Designing a minibinder for a GyrI-like protein

The site on this target, a GyrI-like small molecule binding domain-containing protein from Maribellus, mixes two kinds of chemistry. Exposed aromatic rings on its helices lie among lysines, arginines and acidic side chains. A binder has to cover the rings while accommodating the charges, because burying a charge without a partner costs energy.

Target sequence: MKKIDFKKEYKELFRQSDKKVSYIVSPELNYLTIEGKGHPEKNTGFEQKIGALYGVAYTLKFMFKNPDFQPPEYFDFVIPPMETFWYMNDCDGFDVNRPNDWRWTLLLMQAGYITPPHIEHAKNELIKKGKTNDFTKDLQLKKIKEEKAVQLLHIGPYNQVGETVEKLMKELESKGLEPYGKYREIYLNDSRRVPPEKLKTICRLPFRESL

Starting binder, 94 residues: MLDDDERFNLRRFIKLLLIFAEEAGDRGFYFALRAYNVDDENFDEEDREFLLVIAEEFLDFLENFDDDDDDDDVDREDARRMRRKIRKAADKLR

The two are predicted to dock like this:
Amino acid sequence: MKKIDFKKEYKELFRQSDKKVSYIVSPELNYLTIEGKGHPEKNTGFEQKIGALYGVAYTLKFMFKNPDFQPPEYFDFVIPPMETFWYMNDCDGFDVNRPNDWRWTLLLMQAGYITPPHIEHAKNELIKKGKTNDFTKDLQLKKIKEEKAVQLLHIGPYNQVGETVEKLMKELESKGLEPYGKYREIYLNDSRRVPPEKLKTICRLPFRESL
Amino acid sequence: MLDDDERFNLRRFIKLLLIFAEEAGDRGFYFALRAYNVDDENFDEEDREFLLVIAEEFLDFLENFDDDDDDDDVDREDARRMRRKIRKAADKLR
């Protein structure tokens, strides 16, 4: 069986114009997650948590190369782009001036057949081999659904996503809508070698009707 | 326990994959590979098999990179070059 590419299976979620806002609905999807607090660059474990995510994700792919471990609905899949929720616990918005109070959840989409026991097995394999870090134990599998959101592609540095979010907020306001829920970023390429001006990030903003 | 020749070939293999993960701009391969150090005393045959699985995943990524990409011919040639070097290095691991 060929590998499933979630970017092609869920084109409405992953194929996005940088010129025109899209209104989307996300079905309930399965995510490997890890939470954090504070500014990513201020000793918050952000990079180490990314390492824990991908460590478990690839360990799962290794486990499922054994047909005896494969669940009945098994299919192989391409590891999709990483995503991040950004939020505050004490308000509905996001306050850029309070970085110590920022909350974030790193997300990596998983096939629906992956279960919490599979995640625990992968963690145990990594522990046995000494391939864990302080955050591997904190990974959780969650099902997440988004019924109403708008999104737009941001091309450029991560520190300029506020410009794209402002466009999303103006679009919502023009339609009598308001932000509601956790702001999400989807990282279509990797900052390690991609020049900042060529970075591609989908900015997604859940919404509701304004009161 | 891996012998010195096997450790040498694996060290070069991991370095090659890390370089190419950075060139292709894929953080998943990079972070999956960083955890592996052939000089760790508990590095064994299962770790070697895992690295070969990661290499196959990367080869598949590079093949699909050619098909799905809006990139020019230069990017396609880079993907072919990377695939050739990965396959050659993987052959030394058996």

All structures here are computer models, so every effect on binding is a prediction and none is a measurement. Each trial makes replacements in the best binder so far, called the template, and is compared with it.

1. Problem: What follows from E57N, which removes a charge from the binder's third helix? Solution: Predicted affinity falls, and the starting design remains the template. E57 forms salt bridges with target K3, K61 and K65, although it also lies near the target's acidic D76. N57 hydrogen-bonds to target Y58 and the I79 backbone, and the binder shifts. These neutral bonds probably cannot make up for the lost attraction to the lysines.

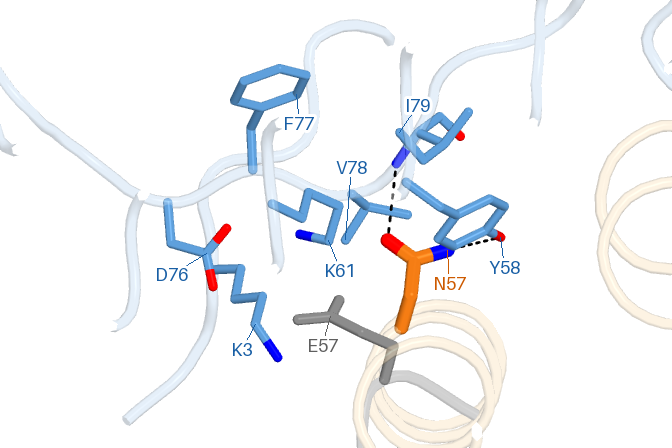
E57N near target K3, Y58, K61 and I79, with the old side chain gray, the new one orange and target residues blue. Each close-up shows one of several predicted models, with close polar atoms joined by dashes; the discussion ignores those that don't recur across predictions.

2. Problem: How does A35E, in the second helix, affect binding? Solution: It is expected to enhance affinity and enters the template. A35 only grazes target K131, whereas the longer glutamate reaches a hydrogen bond with target N133. Giving this loop a polar partner plausibly explains the gain.

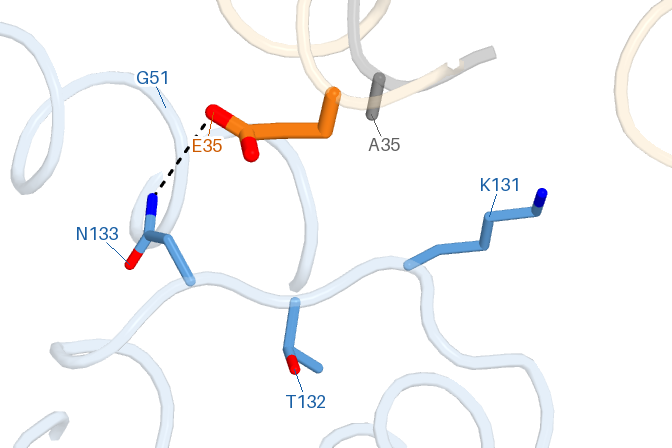
A35E beside target K131, T132 and N133.

3. Problem: What happens when E49F and E57N are combined in the third helix? Solution: The predicted loss is large, so neither is kept. E49 rests against target F62, but F49 scarcely reaches that ring. N57 again trades lysine salt bridges for hydrogen bonds to target Y58 and I79, and the binder moves. The earlier trial implicates N57, while the share due to F49 is unknown.

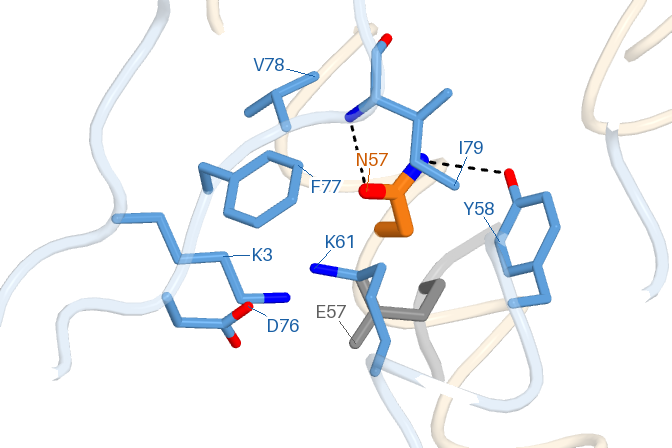
E57N among target K3, Y58, K61 and I79.

4. Problem: What is the effect of F50Y in the third helix together with D73K in a loop? Solution: The binder is predicted to bind more tightly, and both replacements join the template. Y50 keeps the phenylalanine's packing against target Y58 and F62 but loses that with T59. K73 has less contact with target R193 than D73 had. Elsewhere, binder R27 and F31 gain packing against target Y54, while E35 loses its hydrogen bond. The local contacts do not explain the gain, and neither replacement can be credited alone.

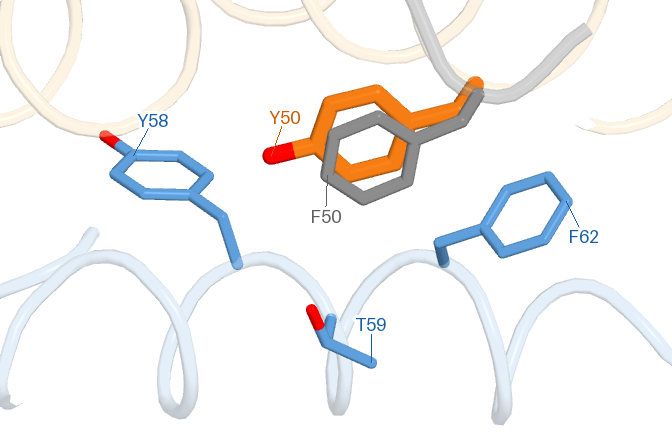
F50Y beside target Y58, T59 and F62.

5. Problem: What does G25E do in the loop before the second helix? Solution: It is expected to reduce affinity and is dropped. G25 lies only loosely against target D190 and R193, while E25 packs against R193 and V194 without forming a salt bridge. Added contact does not account for a loss. The turn may need glycine's backbone freedom, or the acid may sit poorly near target D190.

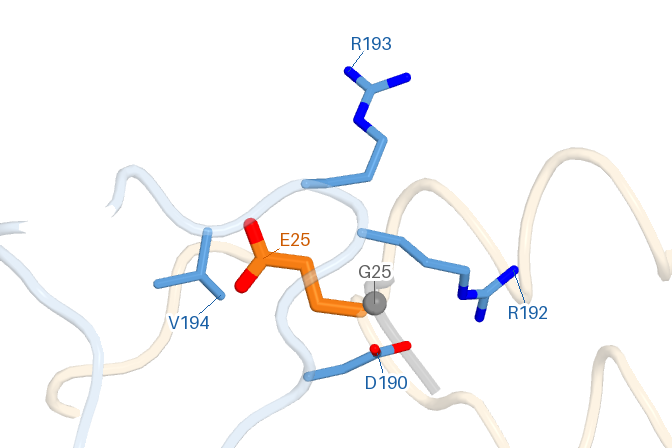
G25E near target D190, R192, R193 and V194.

6. Problem: How does the binder fare with G28E in the second helix and E49G in the third? Solution: Predicted affinity falls sharply, and the template stands. G28 makes little contact with target Y54 and Y58. E28 presses against both and against I79, hydrogen-bonding to Y58, while binder R27 loses its salt bridge to target D190. G49 gives up most contact with target F62. Crowding a charge into a largely nonpolar spot is a possible cause, though the pair leaves this unproven.

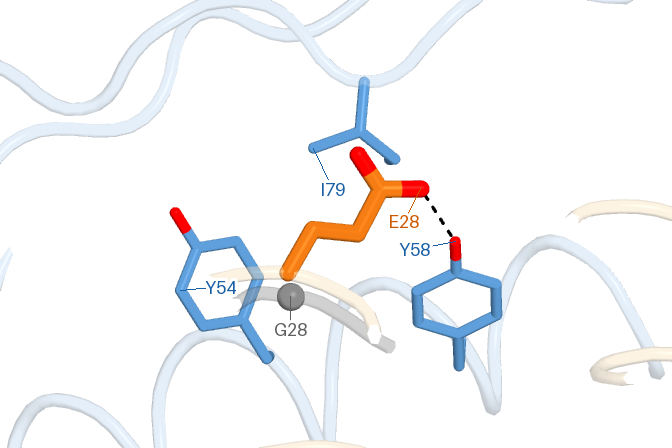
G28E among target Y54, Y58 and I79.

7. Problem: What about G28W, combined with the loop replacement D71Y? Solution: The result is a predicted loss, and both are discarded. Unlike glycine, W28 packs against target I50, Y54, M82 and D190. Y71 meets target R193 and V194, where D71 touched K198. The binder shifts, and its R27 loses both its packing on target Y54 and a backbone hydrogen bond to D190. The large ring may win its contacts at a neighbor's expense.

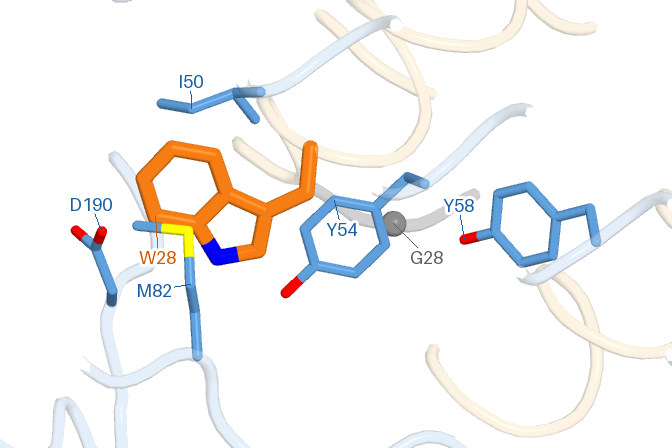
G28W among target I50, Y54, Y58, M82 and D190.

8. Problem: What comes of G28L paired with I54F in the third helix? Solution: The binder is predicted to bind much more weakly, so the template is unchanged. L28 packs against target Y54, and F54 touches target Y58 as I54 did. Binder R27 again loses its backbone hydrogen bond to target D190. Acidic, aromatic and aliphatic side chains at position 28 all accompany predicted losses, which suggests limited room there, although each comes with a second replacement.

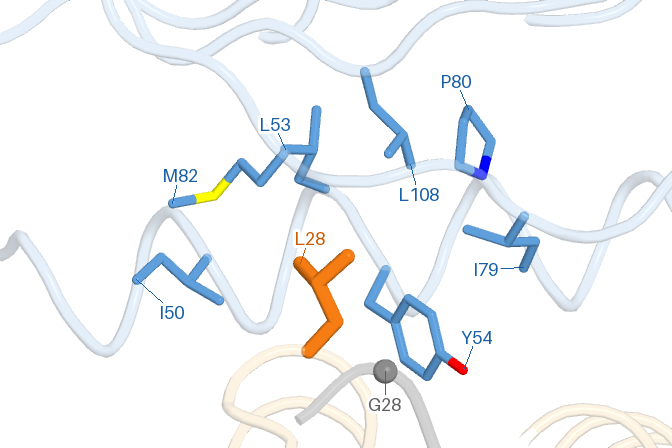
G28L near target I50, Y54, I79 and M82.

9. Problem: Does R27K, exchanging one basic residue for another in the second helix, make a difference? Solution: Predicted affinity is essentially unchanged, and arginine stays. K27 retains the packing against target Y54 and D190 and the backbone hydrogen bond to D190. It adds contact with target M82 but lacks the salt bridge to D190, suggesting that this ion pair is dispensable.

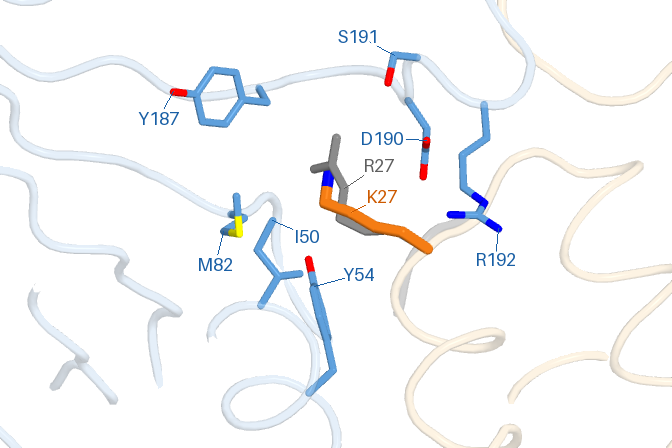
R27K beside target I50, Y54, M82 and D190.

10. Problem: What does V53F do in the third helix? Solution: It brings a predicted gain and is carried forward. V53 touches target F62 and K65, and F53 extends that packing to K61. Lysine has a long hydrocarbon stem, so a phenyl ring can lie against these residues as well as the target's ring. The broader cover apparently outweighs binder E57 losing its packing on K61 and its salt bridge to K65.

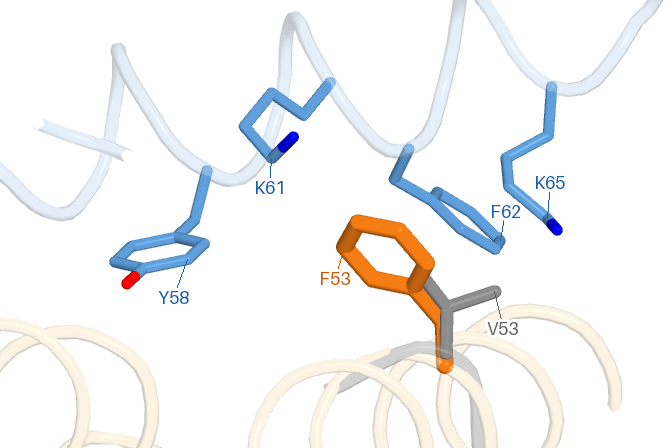
V53F among target Y58, K61, F62 and K65.

11. Problem: How do R27Q and F53A act together? Solution: They are expected to reduce affinity, and neither is adopted. Q27 loses the salt bridge to target D190 but keeps the backbone hydrogen bond and packs against I50, Y54 and D190. A53 still touches target F62 but cannot reach K61 or K65. Since lysine at position 27 also lacks the salt bridge without a predicted penalty, the missing ring is the likelier cause.

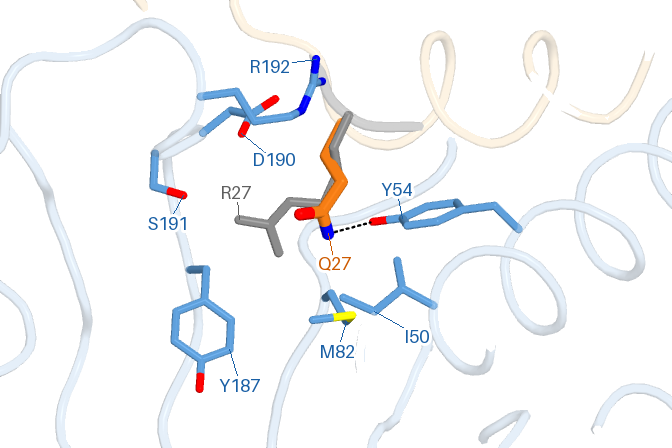
R27Q beside target I50, Y54, M82 and D190.

12. Problem: What results from A32Y in the second helix with F43E in the following loop? Solution: Predicted affinity falls, and the template is retained. A32 touches target Y58, and Y32 adds Y54 and G55. E43 forms a salt bridge with target K131, which F43 hardly reaches. However, binder R27 and F31 both lose their packing on target Y54, and F31 also leaves G51. The new tyrosine may displace useful neighbors, though its effect is not isolated.

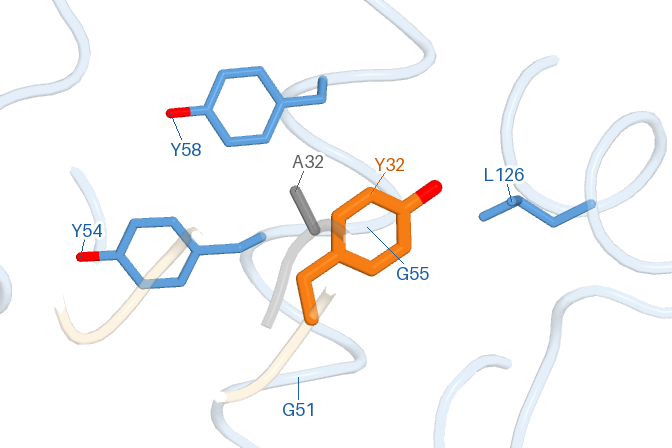
A32Y near target G51, Y54, G55 and Y58, with the old binder laid onto the new pose.

13. Problem: What does E49G do by itself? Solution: The predicted effect is neutral, so E49 stays. Glycine gives up most of the packing against target F62, which seems to matter little. This points to G28E as the main liability in trial 6, with the caution that the template now carries F53.

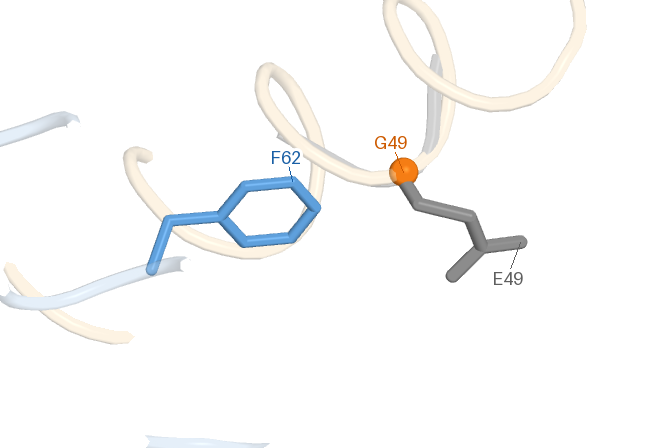
E49G beside target F62.

14. Problem: How does binding respond to F31Y in the second helix plus F43D in the loop? Solution: The pair is expected to enhance affinity and enters the template. Y31 occupies the phenylalanine's place against target E47, I50, G51 and Y54. D43 turns a glancing contact with target K131 into a salt bridge, and binder R27 gains packing on target I50 and M82. Either replacement could be responsible. E43 makes the same salt bridge in trial 12, so that bond alone does not guarantee a predicted gain.

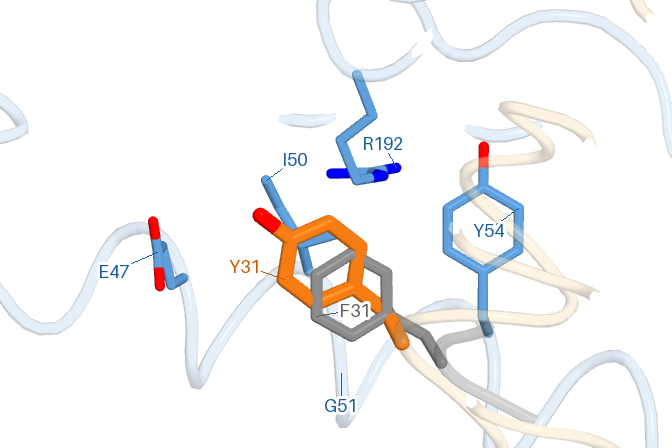
F31Y among target E47, I50, G51 and Y54.

15. Problem: What is the outcome of E46F in the third helix? Solution: The binder is predicted to bind more weakly, and E46 is kept. The glutamate sits near the like charge of target E125. F46 removes that pairing and packs against target F62 and K129, while binder A32 loses contact with target Y54. These contacts do not readily explain the loss. An acid may simply suit a surface so rich in lysines.

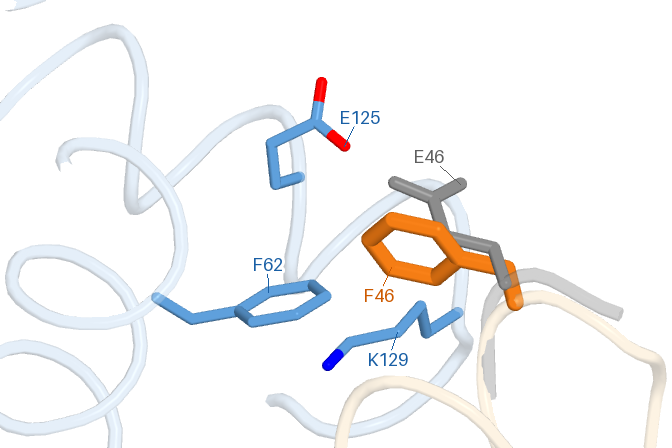
E46F near target F62, E125 and K129.

16. Problem: What if E46F is combined with F53A? Solution: A large predicted loss follows, and both are set aside. F46 now finds no lasting contact with the target, and A53 keeps target F62 but loses K61 and K65. The drop exceeds that for E46F alone on the same template, which supports a real contribution from the ring at position 53.

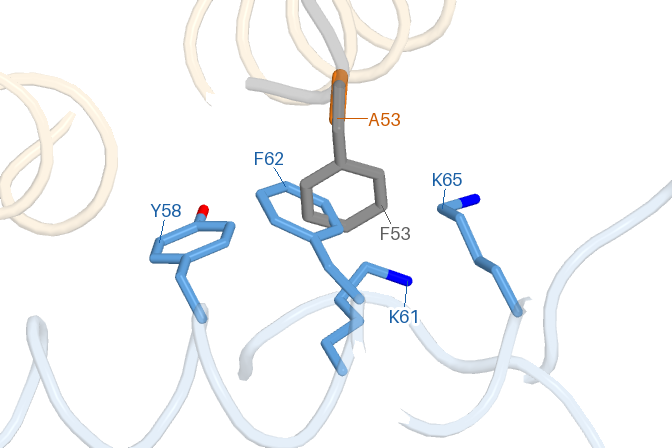
F53A among target Y58, K61, F62 and K65.

17. Problem: What does R27Q do alone? Solution: Predicted affinity holds about level, and the template keeps R27. Arginine pairs with target D190 but also lies near the positive R192. Glutamine gives up both interactions and the packing on target M82, stays against I50 and Y54, and hydrogen-bonds to Y54 and R192. These changes may cancel, which fits F53A being the costly part of trial 11.

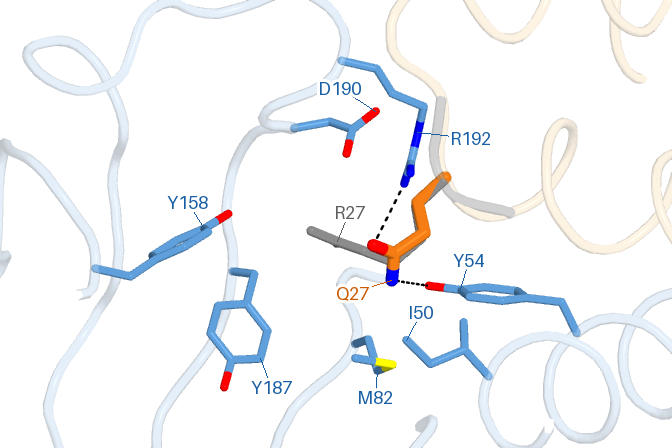
R27Q near target I50, Y54, D190 and R192.

The best design overall comes from trial 14 and carries F31Y, A35E, F43D, F50Y, V53F and D73K. It is predicted to bind far more tightly than the starting design, and its interface is modeled with confidence.

Final binder: MLDDDERFNLRRFIKLLLIFAEEAGDRGFYYALREYNVDDENDDEEDREYLLFIAEEFLDFLENFDDDDDDDKVDREDARRMRRKIRKAADKLR

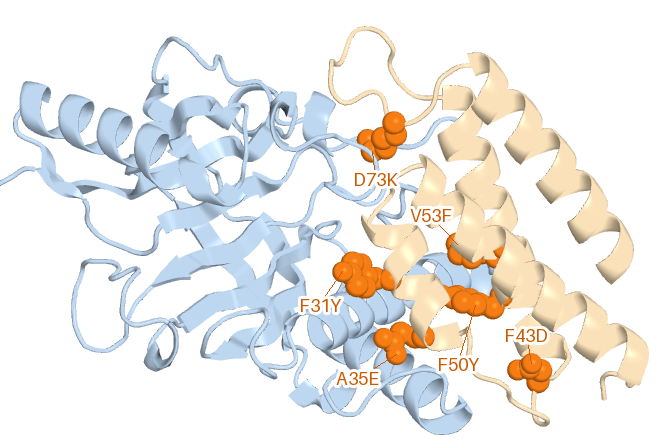
The final complex, with the target pale blue, the binder pale orange and side chains that differ from the start as orange spheres.

The predictions favor a binder that covers the target's Y54, Y58 and F62 with aromatic side chains. Binder Y31 lies against target I50, G51 and Y54, and binder Y50 against target Y58 and F62, though neither tyrosine is tested alone. The best-supported ring is binder F53, spanning target K61, F62 and K65.

Around this core, the predictions favor acids: binder E57 facing target K3 and K61, E35 reaching target N133, and, less certainly, D43 facing target K131. Binder position 27 accepts arginine, lysine or glutamine, all long polar side chains able to pack on target Y54, and position 49 tolerates glycine.

The models argue against replacing binder E57 with asparagine, E46 with phenylalanine or G25 with glutamate, and against shrinking F53. Paired replacements also suggest keeping binder positions 28 and 32 small, since larger residues there add contacts of their own while their neighbors lose theirs.